Mutating a nanobody against a Treponema CRM domain protein

The target, a CRM domain-containing protein from Treponema: MIELTSKQRKILERHAQPLNPLAQIGKERFNEEQAAQISRLLDEHELVKVRYNIVRNMAEGENATDLKRELDKLIEQYTNSTHVRTIGNVAVFYRAAKEPENRKFEKELSKA

The starting nanobody: QVQLQESGGGLVQAGGSLRLSCAASGSSIKFKFAGWYRQAPGKQREFVAISYRSIKLLAGSVKGRFTISRDNAKNTVYLQMNSLEPEDTAVYYCNVFKGSKDYWGQGTQVTVSA

Co-folded model of the target and the binder:
């Protein structure tokens, strides 16, 4: 995964604002198949919103903020992507496309 | 406060096995979100395995060869490494994520010779 500067994060957040979530962590606990799904979406879109269903993922006594941070880290690590931001129950992840010709954000991020 | 200590590293020939252990000391913790990462010379630290609740996730490069487990009674997390390859040579780090904070051990060297 890559580290993003504050300016690079703001650029990606702006591009993410109009997007709809393409994946959800909800009915099933996060698992390898969901990670593979998110990874495929990152290959296609580079910038992906994931909706967290916190009620379905909470065990008794868990803190919702801690759970979201755990999911942020879990997804980031397994998909080898960069967590951009989580607001409410929607998280944003970024991973540059494998093929350079398919990278939509690289030029703008490099100028930041 | 969490203090982590890795052990079990060493020199092994390709095809061999090692079992790494990570024990918490200085405080009692429940390993809810623990993992193993590794760093080879000149490379960034990379994900190897995560144990989170009932979920066990392995990096693709080690899937089928490595297994992560934990023993909550001993406050210990394990990485069983089988069919080791020279490309597995790295310093292996234990990680615990708790309270939105990462805790790291000092690392244990694993060297796999051809």
């Amino acid at each position: 995964m890559i580290e993003l500067t504050s300016k690079q994060r703001k650029i990606l957040e702006r591009h993410a604002q109009p997007l709809n979530p393409l994946a959800q962590i909800g009915k099933e606990r996060f698992n390898e198949e969901q990670a593979a799904q998110i990874s495929r979406l990152l290959d296609e879109h580079e910038l992906v919103k994931v909706r967290y269903n916190i009620v379905r993922n909470m065990a008794e006594g868990e803190n919702a903020t801690d759970l979201k941070r755990e999911l942020d880290k879990l997804i980031e690590q397994y998909t080898n992507s960069t967590h951009v931001r989580t607001i409410g129950n929607v998280a944003v992840f970024y991973r540059a496309a494998k093929e350079p010709e398919n990278r939509k954000f690289e030029k703008e991020l490099s100028k930041a | 406060q969490v203090q982590l200590q890795e052990s079990g590293g060493g020199l092994v020939q390709a095809g061999g096995s090692l079992r790494l252990s990570c024990a918490a000391s200085g405080s009692s913790i429940k390993f809810k979100f623990a993992g193993w990462y590794r760093q080879a010379p000149g490379k960034q630290r990379e994900f190897v395995a995560i144990s989170y609740r009932s979920i066990k996730l392995l990096a693709g490069s080690v899937k089928g060869r490595f297994t992560i487990s934990r023993d909550n009674a001993k406050n210990t997390v394990y990485l069983q490494m089988n069919s080791l390859e020279p490309e597995d040579t790295a310093v292996y780090y234990c990680n615990v994520f708790k309270g939105s904070k990462d805790y790291w051990g000092q690392g244990t060297q694993v060297t796999v010779s051809a």

The site centers on a target helix carrying acidic D66 and E70, basic R69 and K73, and hydrophobic L67, L71 and L74, followed by Q77 and Y78. Nearby lie F30, N31, E32 and A35, and a stretch from N57 to E62. All structures and binding effects described here come from prediction, and none has been measured.

Each candidate is one mutation of the template, the best design so far, and is compared with it. Nanobody residues are numbered sequentially along the chain, not by an antibody scheme.

1. F33->S, in CDR1, gives a predicted loss. The phenylalanine lies against target E70, K73 and L74, whereas serine holds no lasting contact. The binder's I50 and F97 also give up some packing, and a new hydrogen bond from its G99 backbone to target E70 does not compensate. Serine is probably too small to cover this face of the helix.

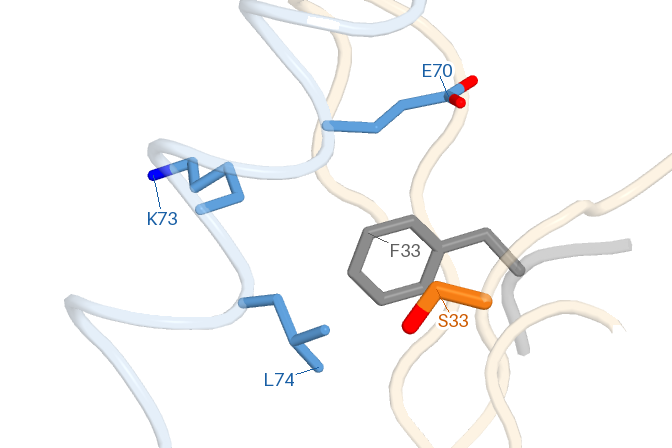
F33->S beside target E70, K73 and L74, with the old side chain in gray, the new one in orange and target residues in blue. The close-ups each come from a single predicted structure, whose polar contacts are dashed; a bond that most other predictions lack is treated as absent in the text.

2. K32->D, also in CDR1, leaves predicted binding about the same. The lysine forms salt bridges with target E62 and E70, and aspartate puts a negative charge near those same acids. That looks costly, so the contacts do not explain the tie. The template keeps K32.

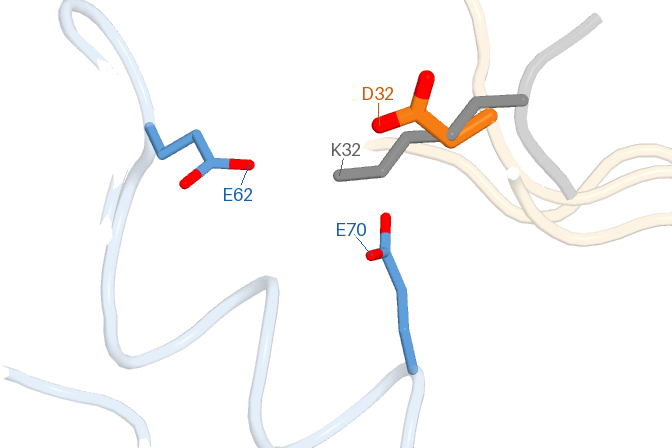
K32->D with target E62 and E70.

3. F97->W, in CDR3, underperforms in silico by a wide margin. Phenylalanine rests on target R69, E70 and K73. Tryptophan keeps E70 and K73 but loses R69, and the binder changes position, with its F33 leaving E70 and K73 for Q77. The larger ring seems to fit only by displacing other parts of the interface.

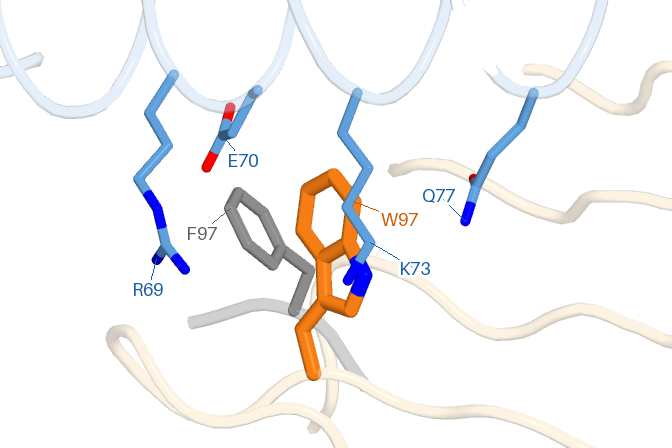
F97->W with target R69, E70, K73 and Q77.

4. I55->Y, in CDR2, brings a large predicted loss. Isoleucine makes a hydrophobic contact with target F30, and with tyrosine the model finds no reliable way to seat the binder. The spot may favor a compact nonpolar side chain.

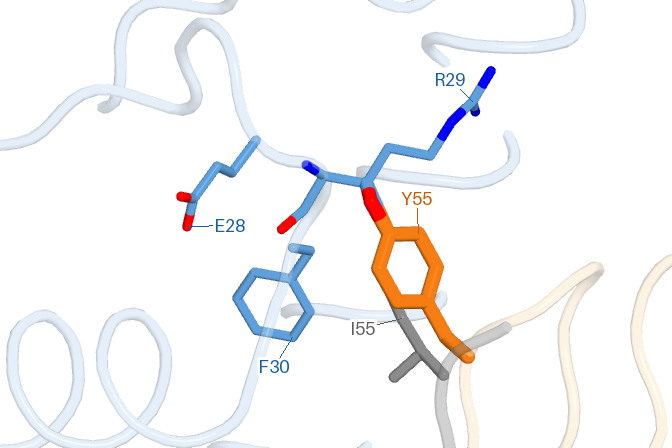
I55->Y near target E28, R29 and F30.

5. With I55->R, the predicted loss is again large. Arginine hydrogen-bonds to the backbone of target F30 and leans on N31, but the packing against F30 is gone, as are the salt bridges of the binder's K32. Like tyrosine, arginine is longer and more polar than isoleucine, which may be what this spot resists.

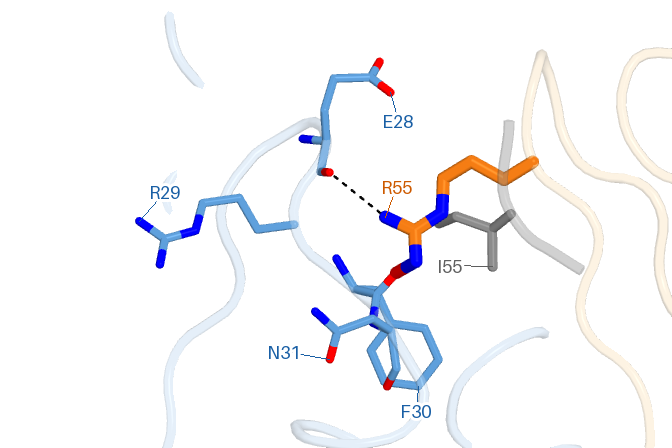
I55->R near target E28, R29, F30 and N31.

6. F33->H underperforms the template in silico. Histidine still touches target K73 and L74 and adds hydrogen bonds to E70 and Q77. However, it no longer packs against E70, and the binder loses its K32 salt bridges and the hydrogen bond from Y52. Together with serine, this suggests that polar groups are a poor trade for phenylalanine's nonpolar surface.

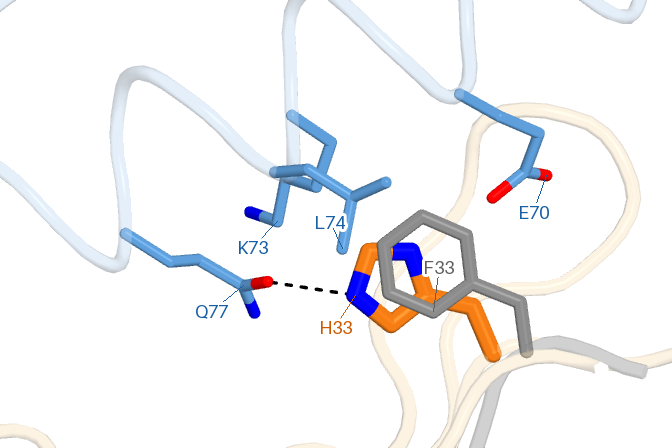
F33->H with target E70, K73, L74 and Q77.

7. Y52->L, in CDR2, produces a predicted gain. Tyrosine hydrogen-bonds to target E70 and lies against E70 and L74. Leucine gives up the hydrogen bond but adds L67 and L71, apparently nestling into the helix's hydrophobic side. Its neighbors gain too: binder R53 reaches target L67, I55 reaches L74, and the F33 backbone bonds to E70. The gain comes despite the loss of K32's salt bridges and I50's contact with target Q77. This candidate becomes the template.

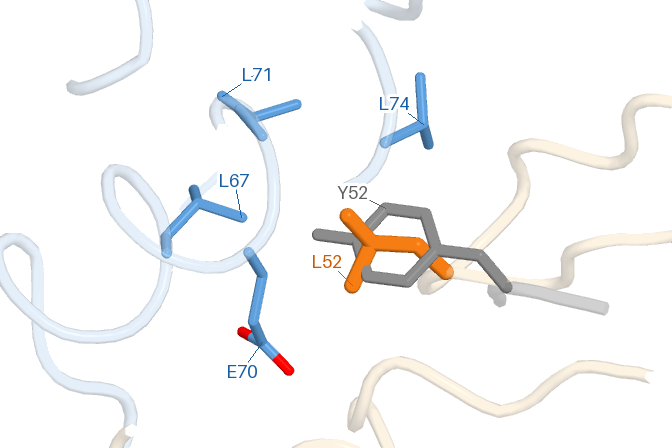
Y52->L with target L67, E70, L71 and L74.

8. S100->D, in CDR3, outperforms the new template in silico. In that template, serine hydrogen-bonds to target R69. Aspartate packs against the arginine and forms a salt bridge with it, and binder L57 picks up target A35. Pairing opposite charges is the likely benefit. The template now carries Y52->L/S100->D.

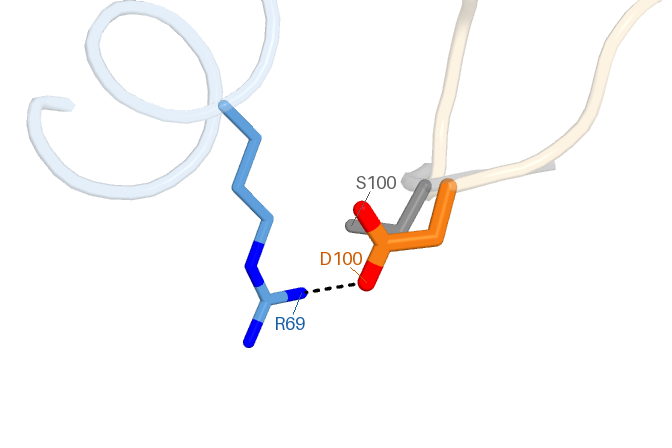
S100->D with target R69.

9. For R53->N, in CDR2, the result is a predicted loss. Arginine stretches along target L67 and E62, forms a salt bridge with E62 and hydrogen-bonds to the N57 backbone. The short, neutral asparagine only grazes E62. In neighboring CDR1, F31 loses target A59 and E62, and K32 loses the salt bridge it makes to D66 in this template. Arginine's reach and charge probably both help hold this edge.

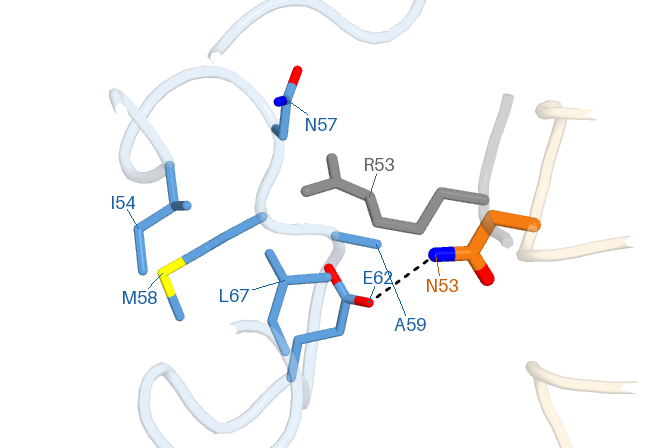
R53->N with target I54, N57, M58, A59, E62 and L67.

10. F97->E causes a large predicted loss. The ring's packing on target R69, E70 and K73 gives way to a complex the model cannot place with confidence. Glutamate could in principle pair with R69 or K73, but it would also sit near acidic D66 and E70, and it lacks a broad nonpolar face.

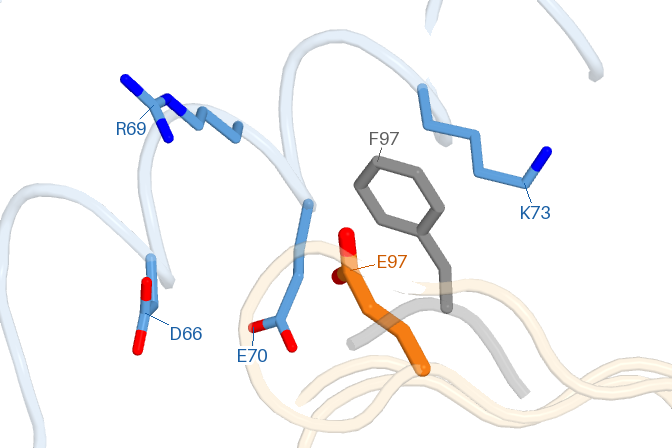
F97->E laid onto the template's pose, with target D66, R69, E70 and K73.

11. L57->F, in CDR2, falls far below the template in silico. Both side chains touch target F30, N31, E32, A35, L74 and Y78, so the visible changes are elsewhere. Binder L52 loses target L67, F31 loses A59, and R53 loses its bond to the N57 backbone. New contacts, including salt bridges from binder R53 and K63, do not make up for it. The bulkier ring may push CDR2 out of its fit.

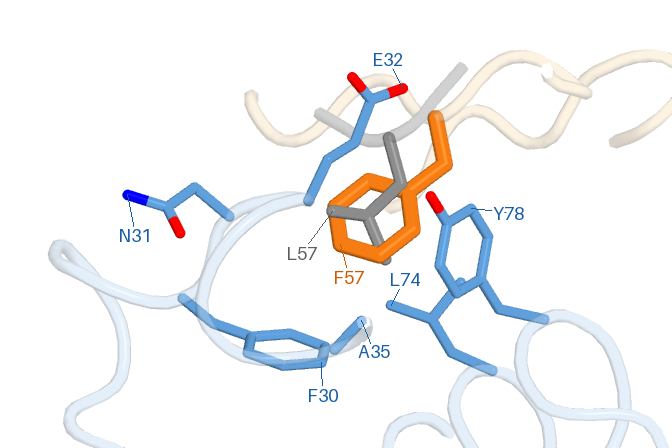
L57->F with target F30, N31, E32, A35, L74 and Y78.

12. L52->I comes with a large predicted loss. Leucine fits among target L67, E70, L71 and L74, while its isomer yields no dependable binding arrangement. Isoleucine branches closer to the backbone, so with tyrosine also behind leucine, shape appears to matter here as well as hydrophobicity.

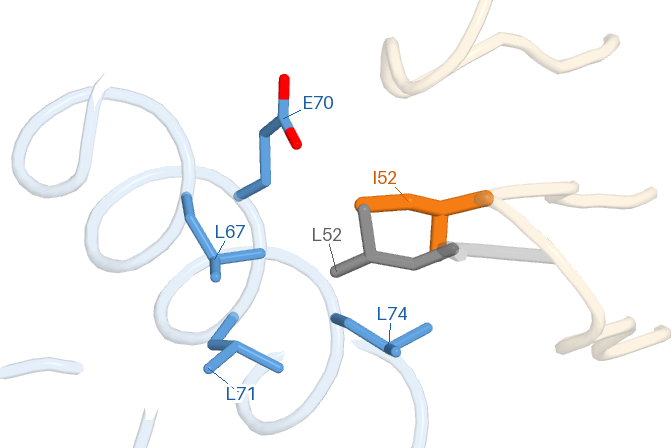
L52->I with target L67, E70, L71 and L74.

13. F97->R underperforms heavily in silico. With the ring removed from target R69, E70 and K73, the binder's placement becomes uncertain. Arginine might pair with E70, but it would be flanked by positive charges. Since glutamate also fares badly, the sign of the charge is unlikely to be the whole story.

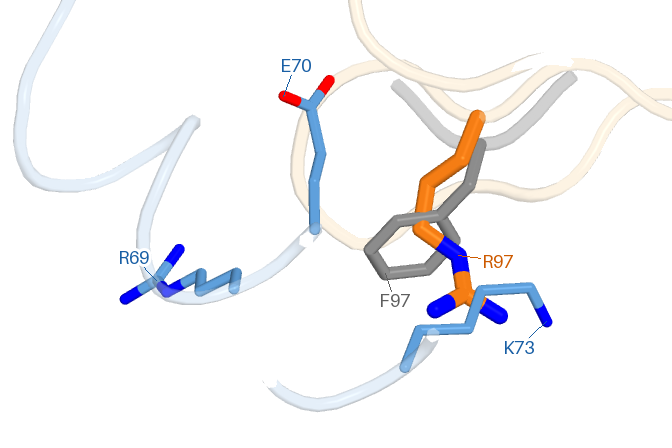
F97->R laid onto the template's pose, with target R69, E70 and K73.

14. F97->K likewise gives a large predicted loss. No convincing complex emerges, so there are no new contacts to compare. Lysine's thin, flexible chain presumably cannot replace a flat ring lying across target R69, E70 and K73.

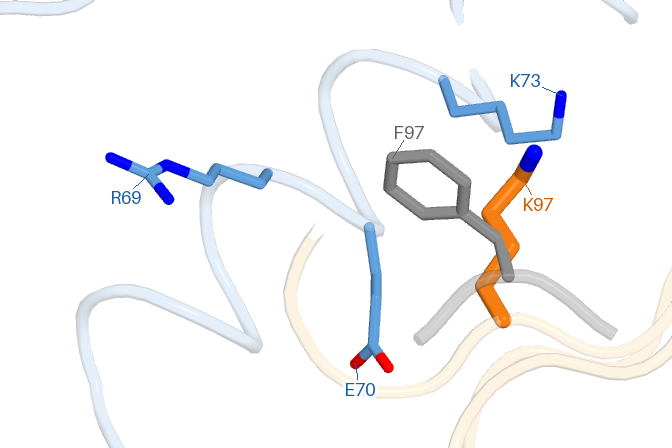
F97->K laid onto the template's pose, with target R69, E70 and K73.

15. D102->I, in CDR3, leads to a steep predicted loss. Aspartate forms a salt bridge with target K73, whereas isoleucine merely brushes Q77. Binder F31 and K32 also lose their contacts with target A59, E62 and D66, though R53 gains a salt bridge to E70. The charge pair with K73 probably helps to position the nanobody.

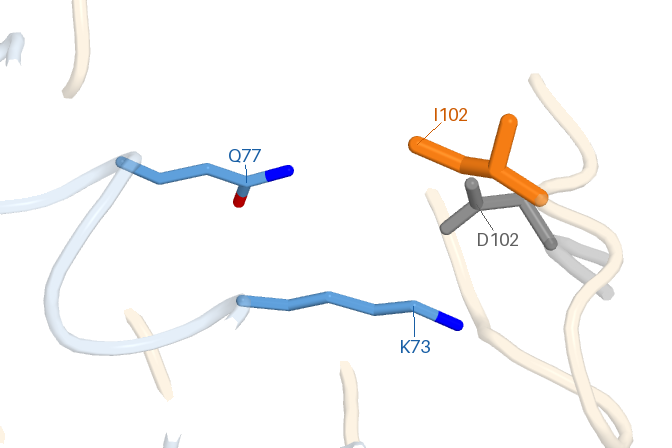
D102->I with target K73 and Q77.

16. In silico, F33->W underperforms by a long way. Tryptophan touches target E70, K73 and L74, just as phenylalanine does, but binder L52 loses target L71, F31 loses A59, and K32 loses D66. The extra bulk may keep these neighbors from settling. Smaller, more polar and larger replacements have thus all fallen short of phenylalanine.

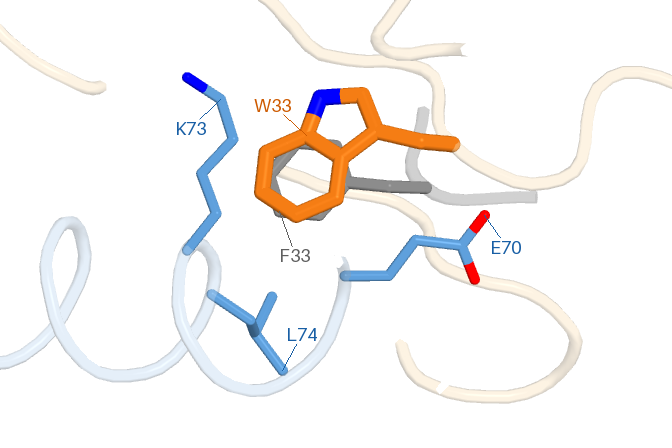
F33->W with target E70, K73 and L74.

17. L57->S results in a large predicted loss. Leucine links the target's F30 to A35 region with L74 and Y78, and with serine the model cannot settle on a binding mode. Taken with the phenylalanine result, this points to a hollow that needs filling but has little room to spare.

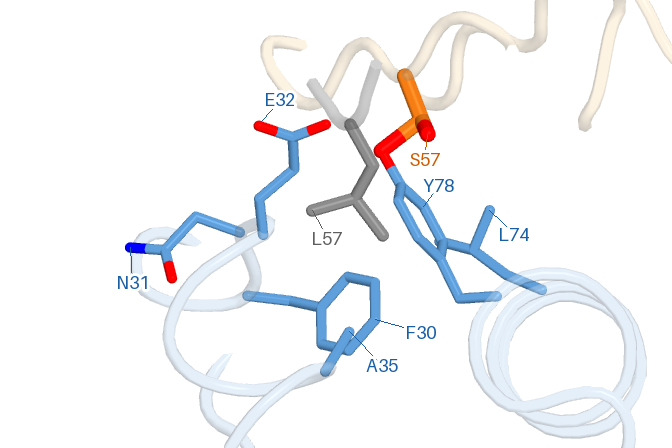
L57->S with target F30, N31, E32, A35, L74 and Y78.

18. F97->I shows a large predicted loss. Isoleucine is nonpolar, yet it gives no trustworthy complex in place of the ring's contacts with target R69, E70 and K73. Given the tryptophan and charged variants, the position seems to need phenylalanine's particular size and flatness.

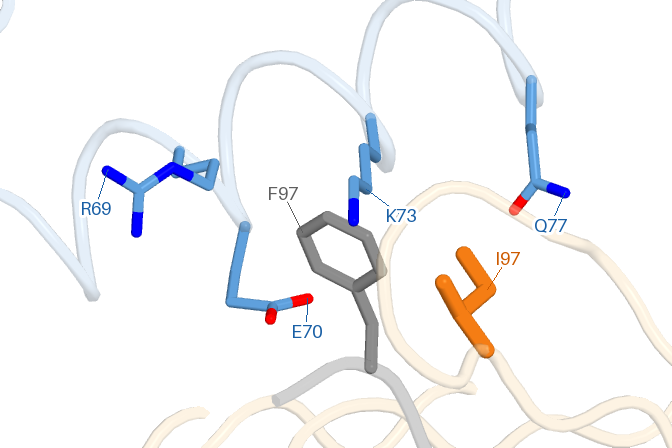
F97->I with target R69, E70, K73 and Q77.

The best design overall is candidate 8, Y52->L/S100->D. It far outperforms the starting nanobody in silico, and its interface is predicted with confidence.

Its sequence: QVQLQESGGGLVQAGGSLRLSCAASGSSIKFKFAGWYRQAPGKQREFVAISLRSIKLLAGSVKGRFTISRDNAKNTVYLQMNSLEPEDTAVYYCNVFKGDKDYWGQGTQVTVSA

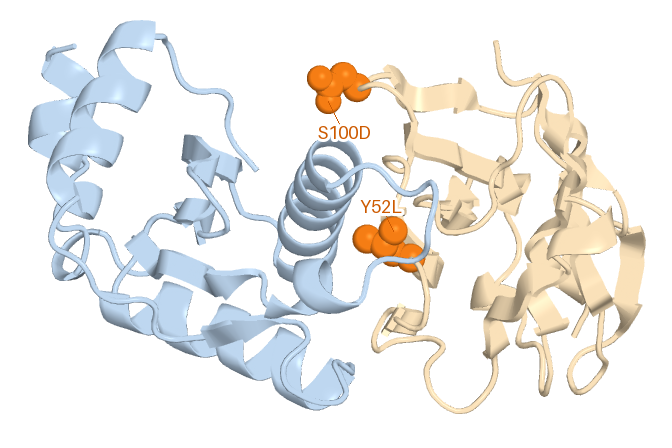
The whole final complex, with the target in pale blue, the binder in pale orange and the side chains that differ from the start as orange spheres.

Against this target, the predictions favor a closely fitted nonpolar core. Binder positions 33 and 97 prefer phenylalanine, lying over target E70 and K73 and extending to L74 and R69, respectively. Position 52 prefers leucine against target L67, L71 and L74. Leucine at 57 and isoleucine at 55 connect target F30 with L74.

Around that core, the predictions favor matched charges: aspartate at binder 100 for target R69, aspartate at 102 for K73, and arginine at 53 for E62 and the N57 backbone. Binder K32 also forms salt bridges, but reversing its charge makes little computed difference in the starting design.

The changes to avoid, by these predictions, are larger rings at 33, 55, 57 or 97, polar or charged replacements in the core, isoleucine at 52 or 97, and neutral substitutes like those tried at 53 and 102. At the core positions, the modelled fit appears to count for more than an extra hydrogen bond.